An arginine on a strand of EthD, the ethyl tert-butyl ether degradation protein from Pseudomonadota, offered a binder both a long surface to lie against and partners for hydrogen bonds. With nearby methionines and a phenylalanine, it formed the site for a nanobody.

The target sequence was: MEKIATGATHDDPTVTFYVIYTGGPDARFDRNWYVDHHLPLVMKSWSKYGLESVAALFRSGEQNGTQVICECNFRDMAAVHAAFDSPEAAAVMADVIHFTELMPQRLRVVPI

The starting nanobody was: EVQLVESGGGLVQAGGSLRLSCVASGITIENRWLAWYRQPPGNERDWVATIFGESTRYADSVKGRFTVSRDNAKNTLYLQMNSLEPEDTATYYCWDWQGDIWGQGTLVTVSS

The predicted pose of the binder on its target:
């Protein structure tokens, strides 16, 4: 059934957004800095814009490809845009060099 | 609205140099994570270089030959390409990570 409601609707779905780090298994990624400093910085910086949670997933094994995934849950897509365009985004982006040289990739999923 | 517009592409002989420009509007580039990508004919888009603040990173294939820089007063990102090789033939794009905005591209053809 189509979910397009007439006027008055406020039901933007929550958005799961991924930041993915891809590279070789020996690429520098300081897990302790990421978990202890970067993710707290992300929450501090973006919770007021609608970031609800972050979780880090580290690849097991020594294969090329996705090494780290950050699962970021936002209230809605407007919250994602507000966070990424916020004044606080500069500090979040500046912190990346402290834990990796890998290029963070953005992944937004489209629900079925 | 955020826009990125590349220019400076063209035909150049192997061993030559080009400087590409990417003029931004709708954002101030000073605190943005910006990158150059390239798409060789018939191939996927490949990362070339990234700049944030004074931090720069380069793909192995271009290290020592390419330099990314920016001029905050002109709101412009540059890619200086030296010692060009036929394998550098591609459409070059600039990209703003935070907005997920791509430019339209500028074609670089390196003849042997």
């Amino acid at each position: 059934m189509e979910k397009i409601a007439t006027g008055a609707t406020h039901d933007d779905p929550t958005v799961t957004f991924y930041v993915i780090y891809t590279g070789g298994p020996d690429a520098r990624f300081d897990r302790n800095w990421y978990v202890d400093h970067h993710l707290p910085l992300v929450m501090k910086s973006w919770s007021k814009y609608g970031l609800e949670s972050v979780a880090a997933l580290f690849r097991s094994g020594e294969q090329n490809g996705t090494q780290v995934i950050c699962e970021c849950n936002f209230r809605d897509m407007a919250a994602v845009h507000a966070a990424f365009d916020s004044p606080e985004a500069a500090a979040v982006m500046a912190d990346v060099i402290h834990f990796t040289e890998l290029m963070p990739q953005r992944l937004r999923v489209v629900p079925i | 609205e955020v826009q990125l517009v590349e220019s400076g592409g063209g035909l150049v002989q192997a061993g030559g140099s080009l400087r590409l420009s990417c003029v931004a509007s709708g954002i101030t580039i000073e605190n943005r994570w910006l990158a150059w990508y390239r798409q060789p004919p018939g191939n996927e888009r490949d990362w070339v270089a990234t700049i944030f603040g004074e931090s720069t990173r380069y793909a192995d294939s271009v290290k020592g030959r390419f330099t990314v820089s920016r001029d905050n007063a002109k709101n412009t990102l540059y890619l200086q390409m030296n010692s060009l090789e036929p394998e550098d033939t591609a459409t070059y794009y600039c990209w703003d990570w935070q907005g997920d905005i791509w430019g339209q591209g500028t074609l670089v053809t390196v003849s042997s």

Residues are numbered sequentially along each chain, not by an antibody scheme. All structures and changes in binding came from computation, and none from measurement.

In the starting model, the binder's CDR3 loop gathered around that arginine, target Arg106. CDR1 reached target Asp85, Met93 and Met103, while CDR2 ran from the helix bearing Met93 to the loop bearing Met103. Each variant was made by mutating the incumbent, the best binder so far.

Glutamate in place of Ser55, lysine in place of Arg57 and glutamate in place of Asp100 gave much lower predicted affinity. The original residues had respectively grazed target Ile97, rested on Glu101 and lain against Arg106. A charge beside the nonpolar isoleucine may have been costly, but the variant could not be placed reliably, leaving the cause open.

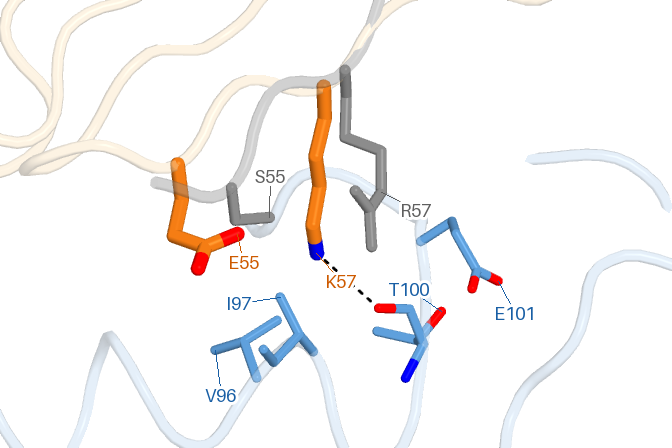
Lysine in place of Arg57 and glutamate in place of Ser55 near target Ile97 and Glu101, with old side chains gray, new ones orange and target residues blue. Only one of the repeated predictions is pictured each time, with dashes for its possible hydrogen bonds; the text counts only contacts that most of the models share.

Predicted affinity was far lower with valine in place of Ala35, tryptophan in place of Phe52 and threonine in place of Trp97. In CDR3, Trp97 had contacted target Val19, Phe84, Met93, Pro104 and Arg106, and hydrogen-bonded to the Pro104 backbone. Threonine cannot span that surface, which may explain why no dependable complex emerged, although the other mutations could have contributed.

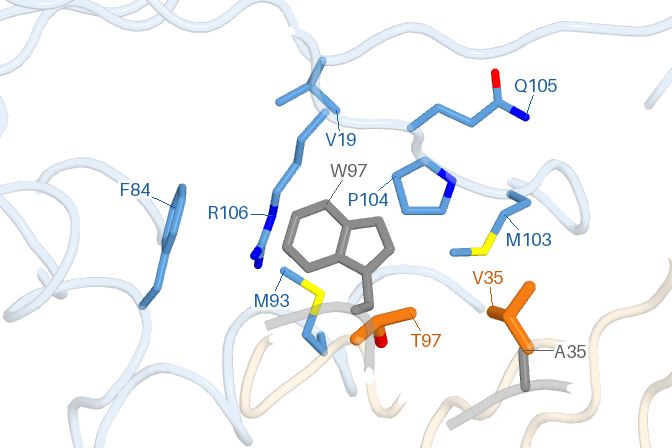
Threonine in place of Trp97 and valine in place of Ala35, near target Phe84, Met93 and Met103.

A variant with phenylalanine in place of Arg32, isoleucine in place of Ala35 and serine in place of Asp100 had much lower predicted affinity. Its position was uncertain, but phenylalanine could not have kept the salt bridge from CDR1 Arg32 to target Asp85, and serine removed a negative charge beside target Arg106. Lost charge pairing was a plausible cause.

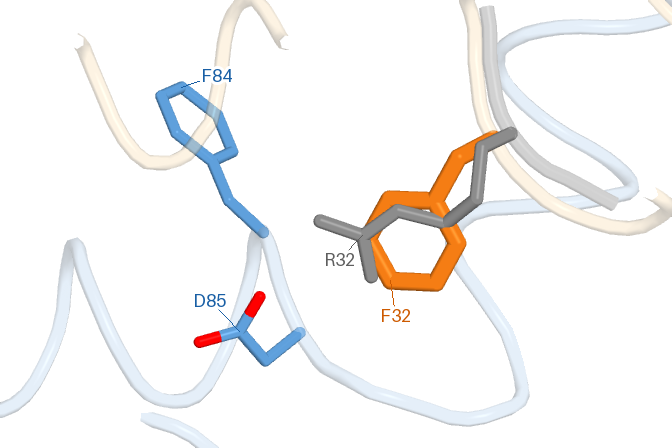
Phenylalanine in place of Arg32 near target Phe84 and Asp85, overlaid on the incumbent's pose.

Tyrosine in place of Phe52, together with serine in place of Trp97, lowered predicted affinity sharply. No convincing arrangement was found. Tyrosine added only a hydroxyl to the ring that had met target Met93 and Ala94, so removal of the large CDR3 indole seemed the likelier cause.

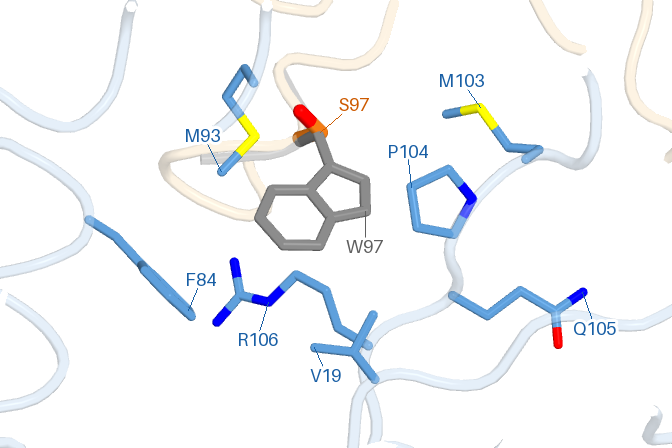
Serine in place of Trp97 near target Val19, Phe84 and Met93, overlaid on the incumbent's pose.

With glutamate in place of Asn31 and asparagine in place of Gly99, predicted affinity was lower. In CDR1, Asn31 had rested against target Ala90, which glutamate only brushed, while binder position 99 stayed at the fringe of target Arg106. The variant appeared to loosen a contact and gain nothing.

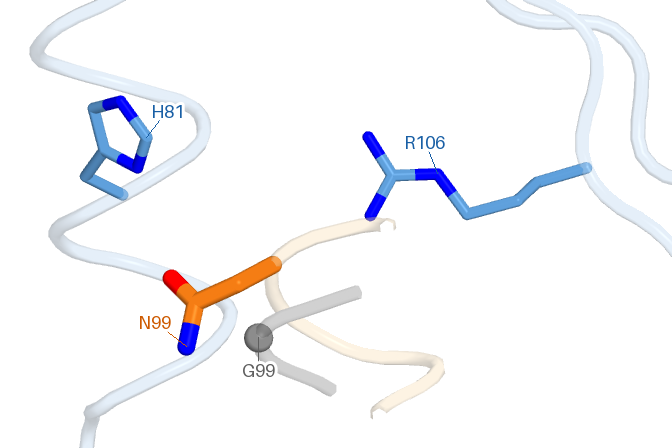
Asparagine in place of Gly99, near target His81 and Arg106.

Valine in place of Ser55 and leucine in place of Trp97 left predicted affinity far lower. The model gave no trustworthy interface. Leucine is hydrophobic but lacks the broad ring and the NH group of tryptophan, suggesting that nonpolar character alone was insufficient beside target Phe84 and Pro104. The valine's share was unknown.

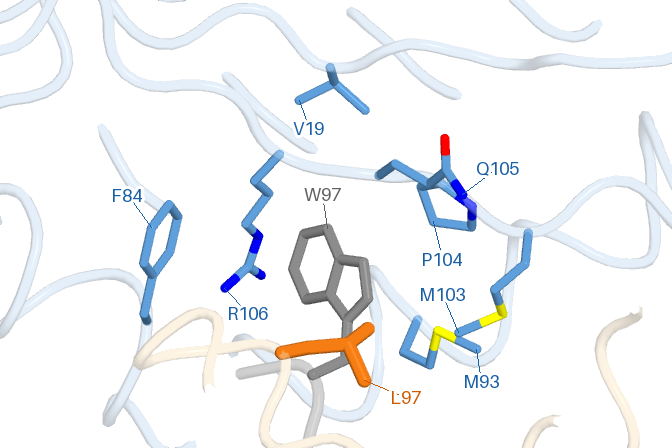
Leucine in place of Trp97, near target Phe84, Pro104 and Arg106.

Predicted affinity was essentially unchanged by valine in place of Ile29, lysine in place of Arg57 and arginine in place of Gly99. Binder position 29 made no lasting contact in either form. Lys57 hydrogen-bonded to the backbone of target Glu101 and reached Met103, while the new arginine met target His81 and formed a salt bridge with Asp85. The cost of stripping water from charged groups may have offset these gains. The starting design remained the incumbent.

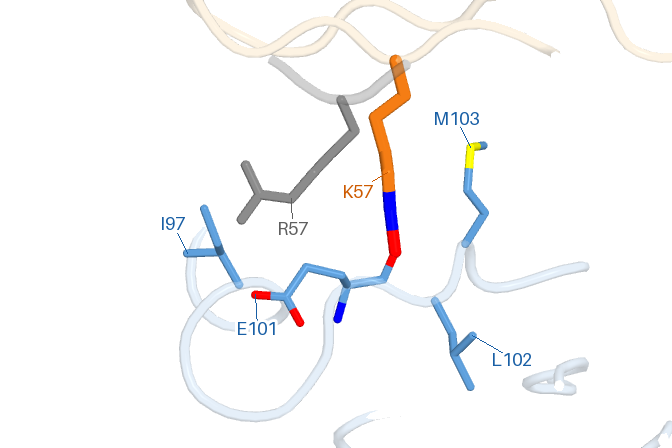
Lysine in place of Arg57, near target Glu101 and Met103.

Tyrosine in place of Trp33, histidine in place of Phe52 and methionine in place of Arg57 gave higher predicted affinity, and this variant became the incumbent. In CDR1, Tyr33 gave up target Val96 but held Met93, Met103 and Pro104. In CDR2, His52 added target Ala90 to Met93 and Ala94, and binder Met57 reached target Ile97 as well as Glu101. An uncharged, flexible chain probably suited the isoleucine, though the benefit belonged to the mutations as a group.

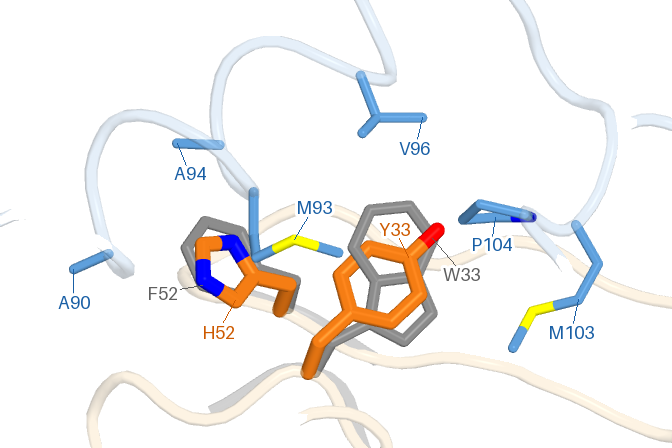
Tyrosine in place of Trp33 and histidine in place of Phe52, near target Ala90, Met93 and Met103.

Tryptophan in place of Asn31, histidine in place of Met57 and histidine in place of Gly99 made predicted affinity much lower. Each put a rigid ring where a small or flexible residue had bordered target Ala90, Ile97 or Arg106. Crowding was possible, but there was no reliable structure to show it.

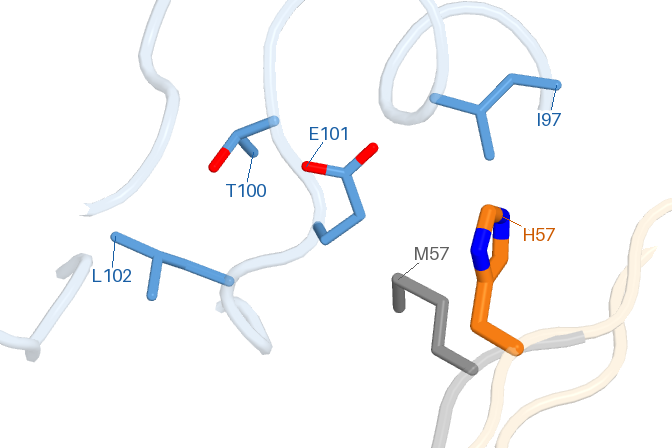
Histidine in place of Met57, near target Ile97 and Glu101.

Predicted affinity fell steeply with serine in place of Arg32, lysine in place of Thr50 and glutamate in place of Asp100. The binding geometry was unresolved. Serine could not form the salt bridge to target Asp85, lysine brought a charge to a position facing nonpolar Met103, and glutamate lengthened the acid beside Arg106. Any of these might have hurt.

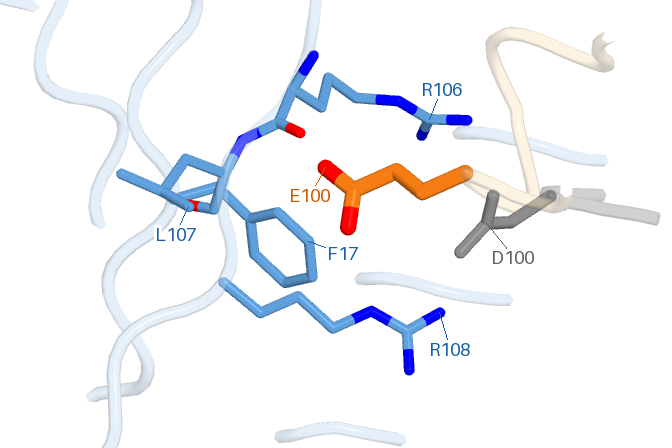
Glutamate in place of Asp100, near target Phe17 and Arg106.

Combining serine in place of Ala35, phenylalanine in place of Trp95 and asparagine in place of Gly99 produced far lower predicted affinity. In CDR3, Trp95 had bridged target Met103 and Arg106. A smaller ring may have fallen short of that span, although the variant's placement was too doubtful to tell.

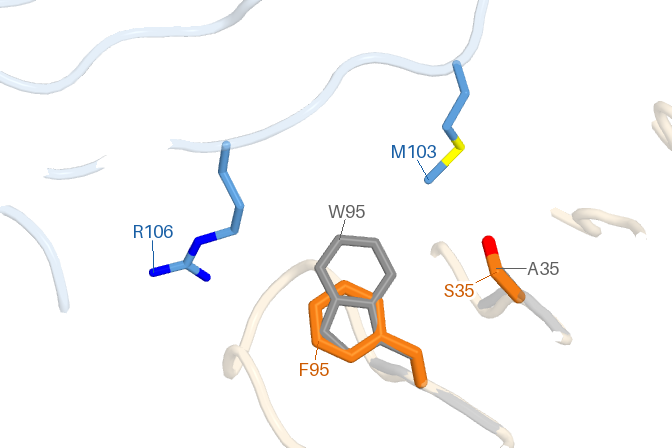
Phenylalanine in place of Trp95 and serine in place of Ala35 near target Met103 and Arg106, overlaid on the incumbent's pose.

With leucine in place of Gly53 and asparagine in place of Ser55, predicted affinity was higher, and both CDR2 mutations were carried forward. Leu53 lightly touched target Ala94, where glycine had made no steady contact, and the asparagine skimmed Ala94 as well as Ile97. Meanwhile binder Asn31 eased away from target Ala90. These small shifts did not clearly explain the gain.

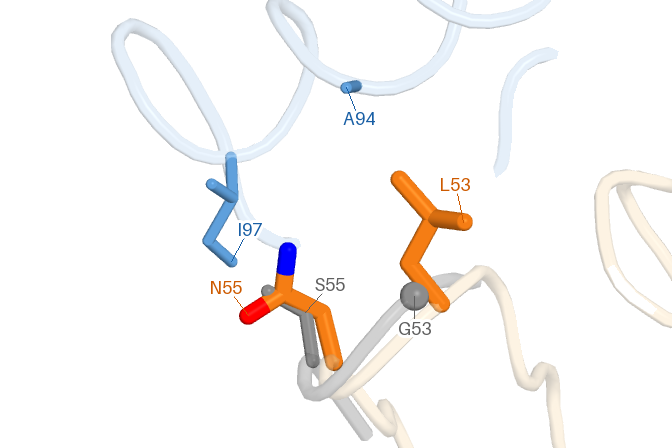
Asparagine in place of Ser55 and leucine in place of Gly53, near target Ala94 and Ile97.

Restoring tryptophan in place of Tyr33, phenylalanine in place of His52 and arginine in place of Met57 gave much lower predicted affinity. The tryptophan regained target Val96, the phenylalanine kept the same neighbours as histidine, and the arginine lost target Ile97. This supported the value of Tyr33, His52 and Met57 as a set in the binder, although the contacts hardly accounted for the size of the drop.

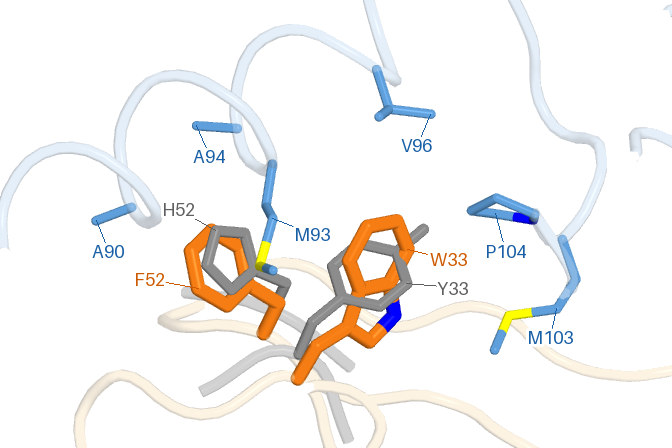
Tryptophan in place of Tyr33 and phenylalanine in place of His52, near target Ala90, Met93 and Val96.

Predicted affinity was far lower for aspartate in place of Asn31, tyrosine in place of Gly99 and proline in place of Asp100. The model settled on no clear complex. Losing a flexible glycine and adding a proline next to it may have reshaped CDR3, besides removing the acid that had lain against target Arg106.

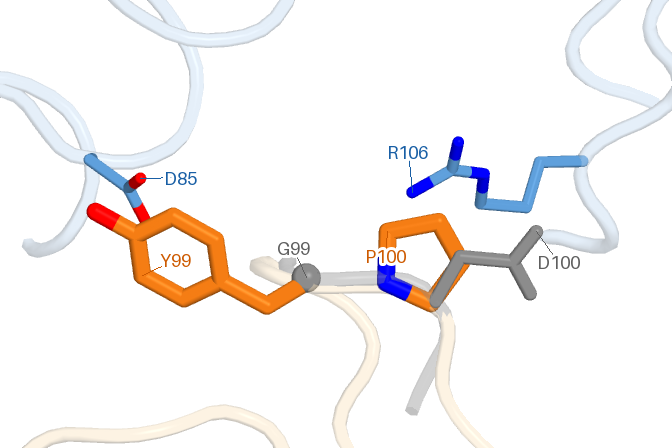
Proline in place of Asp100 and tyrosine in place of Gly99 near target Asp85 and Arg106, overlaid on the incumbent's pose.

Arginine in place of Tyr33, glycine in place of Thr50 and isoleucine in place of Trp97 lowered predicted affinity greatly. These mutations removed aromatic rings that had covered target Met93 and a side chain that had met Met103. The new contacts could not be established, but much of the nonpolar core was probably lost.

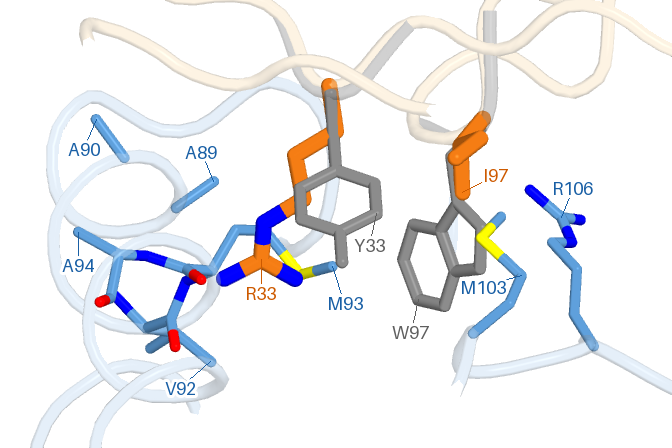
Arginine in place of Tyr33 and isoleucine in place of Trp97 near target Met93 and Met103, overlaid on the incumbent's pose.

The variant with phenylalanine in place of Leu53, tyrosine in place of Trp97 and leucine in place of Gln98 had much lower predicted affinity. It found no credible position on the target. Leucine could not reproduce the glutamine's hydrogen bond to the backbone of target Phe84, and tyrosine, though aromatic, may have missed the indole's bond to target Pro104.

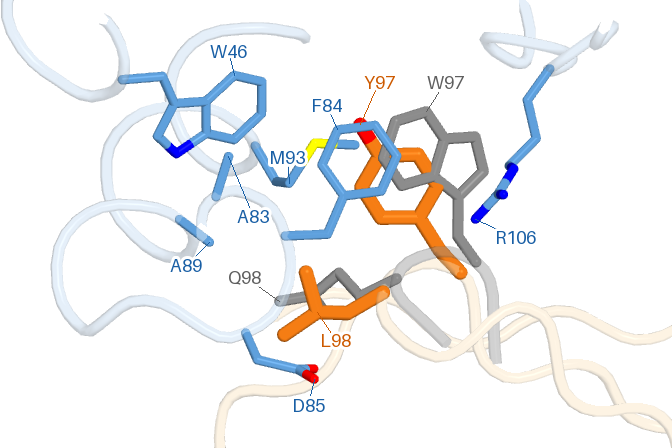
Tyrosine in place of Trp97 and leucine in place of Gln98 near target Phe84, Met93 and Arg106, overlaid on the incumbent's pose.

Predicted affinity was higher with methionine in place of Thr50, isoleucine in place of Asn55 and phenylalanine in place of Gln98, making this the new incumbent. Binder Met50 stayed on target Met103, and Ile55 turned glancing contacts with target Ala94 and Ile97 into close ones. Phe98 gave up the hydrogen bond to target Phe84 but lay against Phe84, Ala89 and Met93, keeping its backbone bond to Arg106. Elsewhere, binder His52 gained a hydrogen bond to the backbone of target Ala90, and binder Trp97 reached target Phe17 and Val19. Fuller coverage of the nonpolar surface was the likely joint benefit.

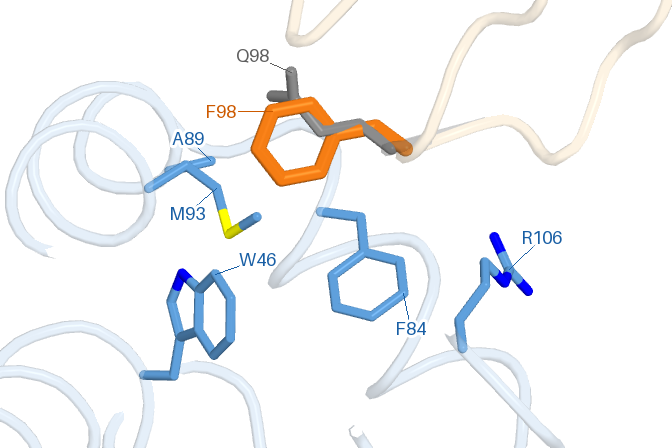
Phenylalanine in place of Gln98, near target Trp46, Phe84, Ala89 and Met93.

Phenylalanine in place of Tyr33, threonine in place of Met50 and asparagine in place of Ile55 resulted in lower predicted affinity. Binder positions 33 and 50 kept their partners, but Asn55 lost close contact with target Ala94, and binder Met57 shifted from target Ile97 to Met103. Looser packing on the helix may have mattered, as might the missing tyrosine hydroxyl.

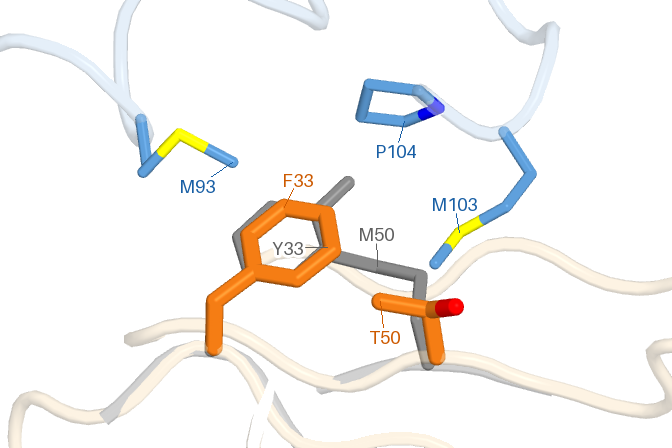
Phenylalanine in place of Tyr33 and threonine in place of Met50, near target Met93, Met103 and Pro104.

The best design overall therefore carried Tyr33, Met50, His52, Leu53, Ile55, Met57 and Phe98. Its predicted affinity was far higher than that of the starting nanobody, and its interface was modelled with confidence.

Its sequence was: EVQLVESGGGLVQAGGSLRLSCVASGITIENRYLAWYRQPPGNERDWVAMIHLEITMYADSVKGRFTVSRDNAKNTLYLQMNSLEPEDTATYYCWDWFGDIWGQGTLVTVSS

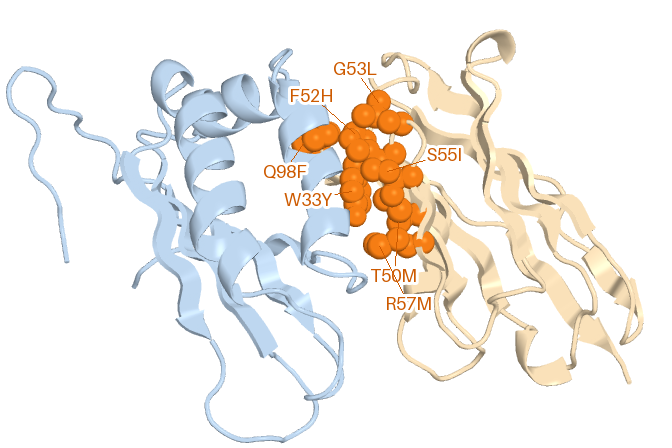
The whole final complex, with the target pale blue, the binder pale orange and side chains that differ from the start as orange spheres.

The predictions favored an aromatic core in the binder: tryptophan at 97 and phenylalanine at 98 against target Phe84 and Met93, each with a backbone hydrogen bond to Arg106, supported by tryptophan at 95 and tyrosine at 33 over target Met103. In CDR2 they favored histidine at 52 beside target Ala90, and nonpolar chains at 50, 55 and 57 covering target Met103, Ala94 and Ile97. Binder Arg32 and Asp100 supplied charges complementary to target Asp85 and Arg106. Because mutations came in groups, these preferences were inferred from combinations. The predictions weighed most consistently against replacing binder Trp97, and every variant that altered Arg32, Trp95 or Asp100, or put a charge at binder position 50 or 55, also had much lower predicted affinity.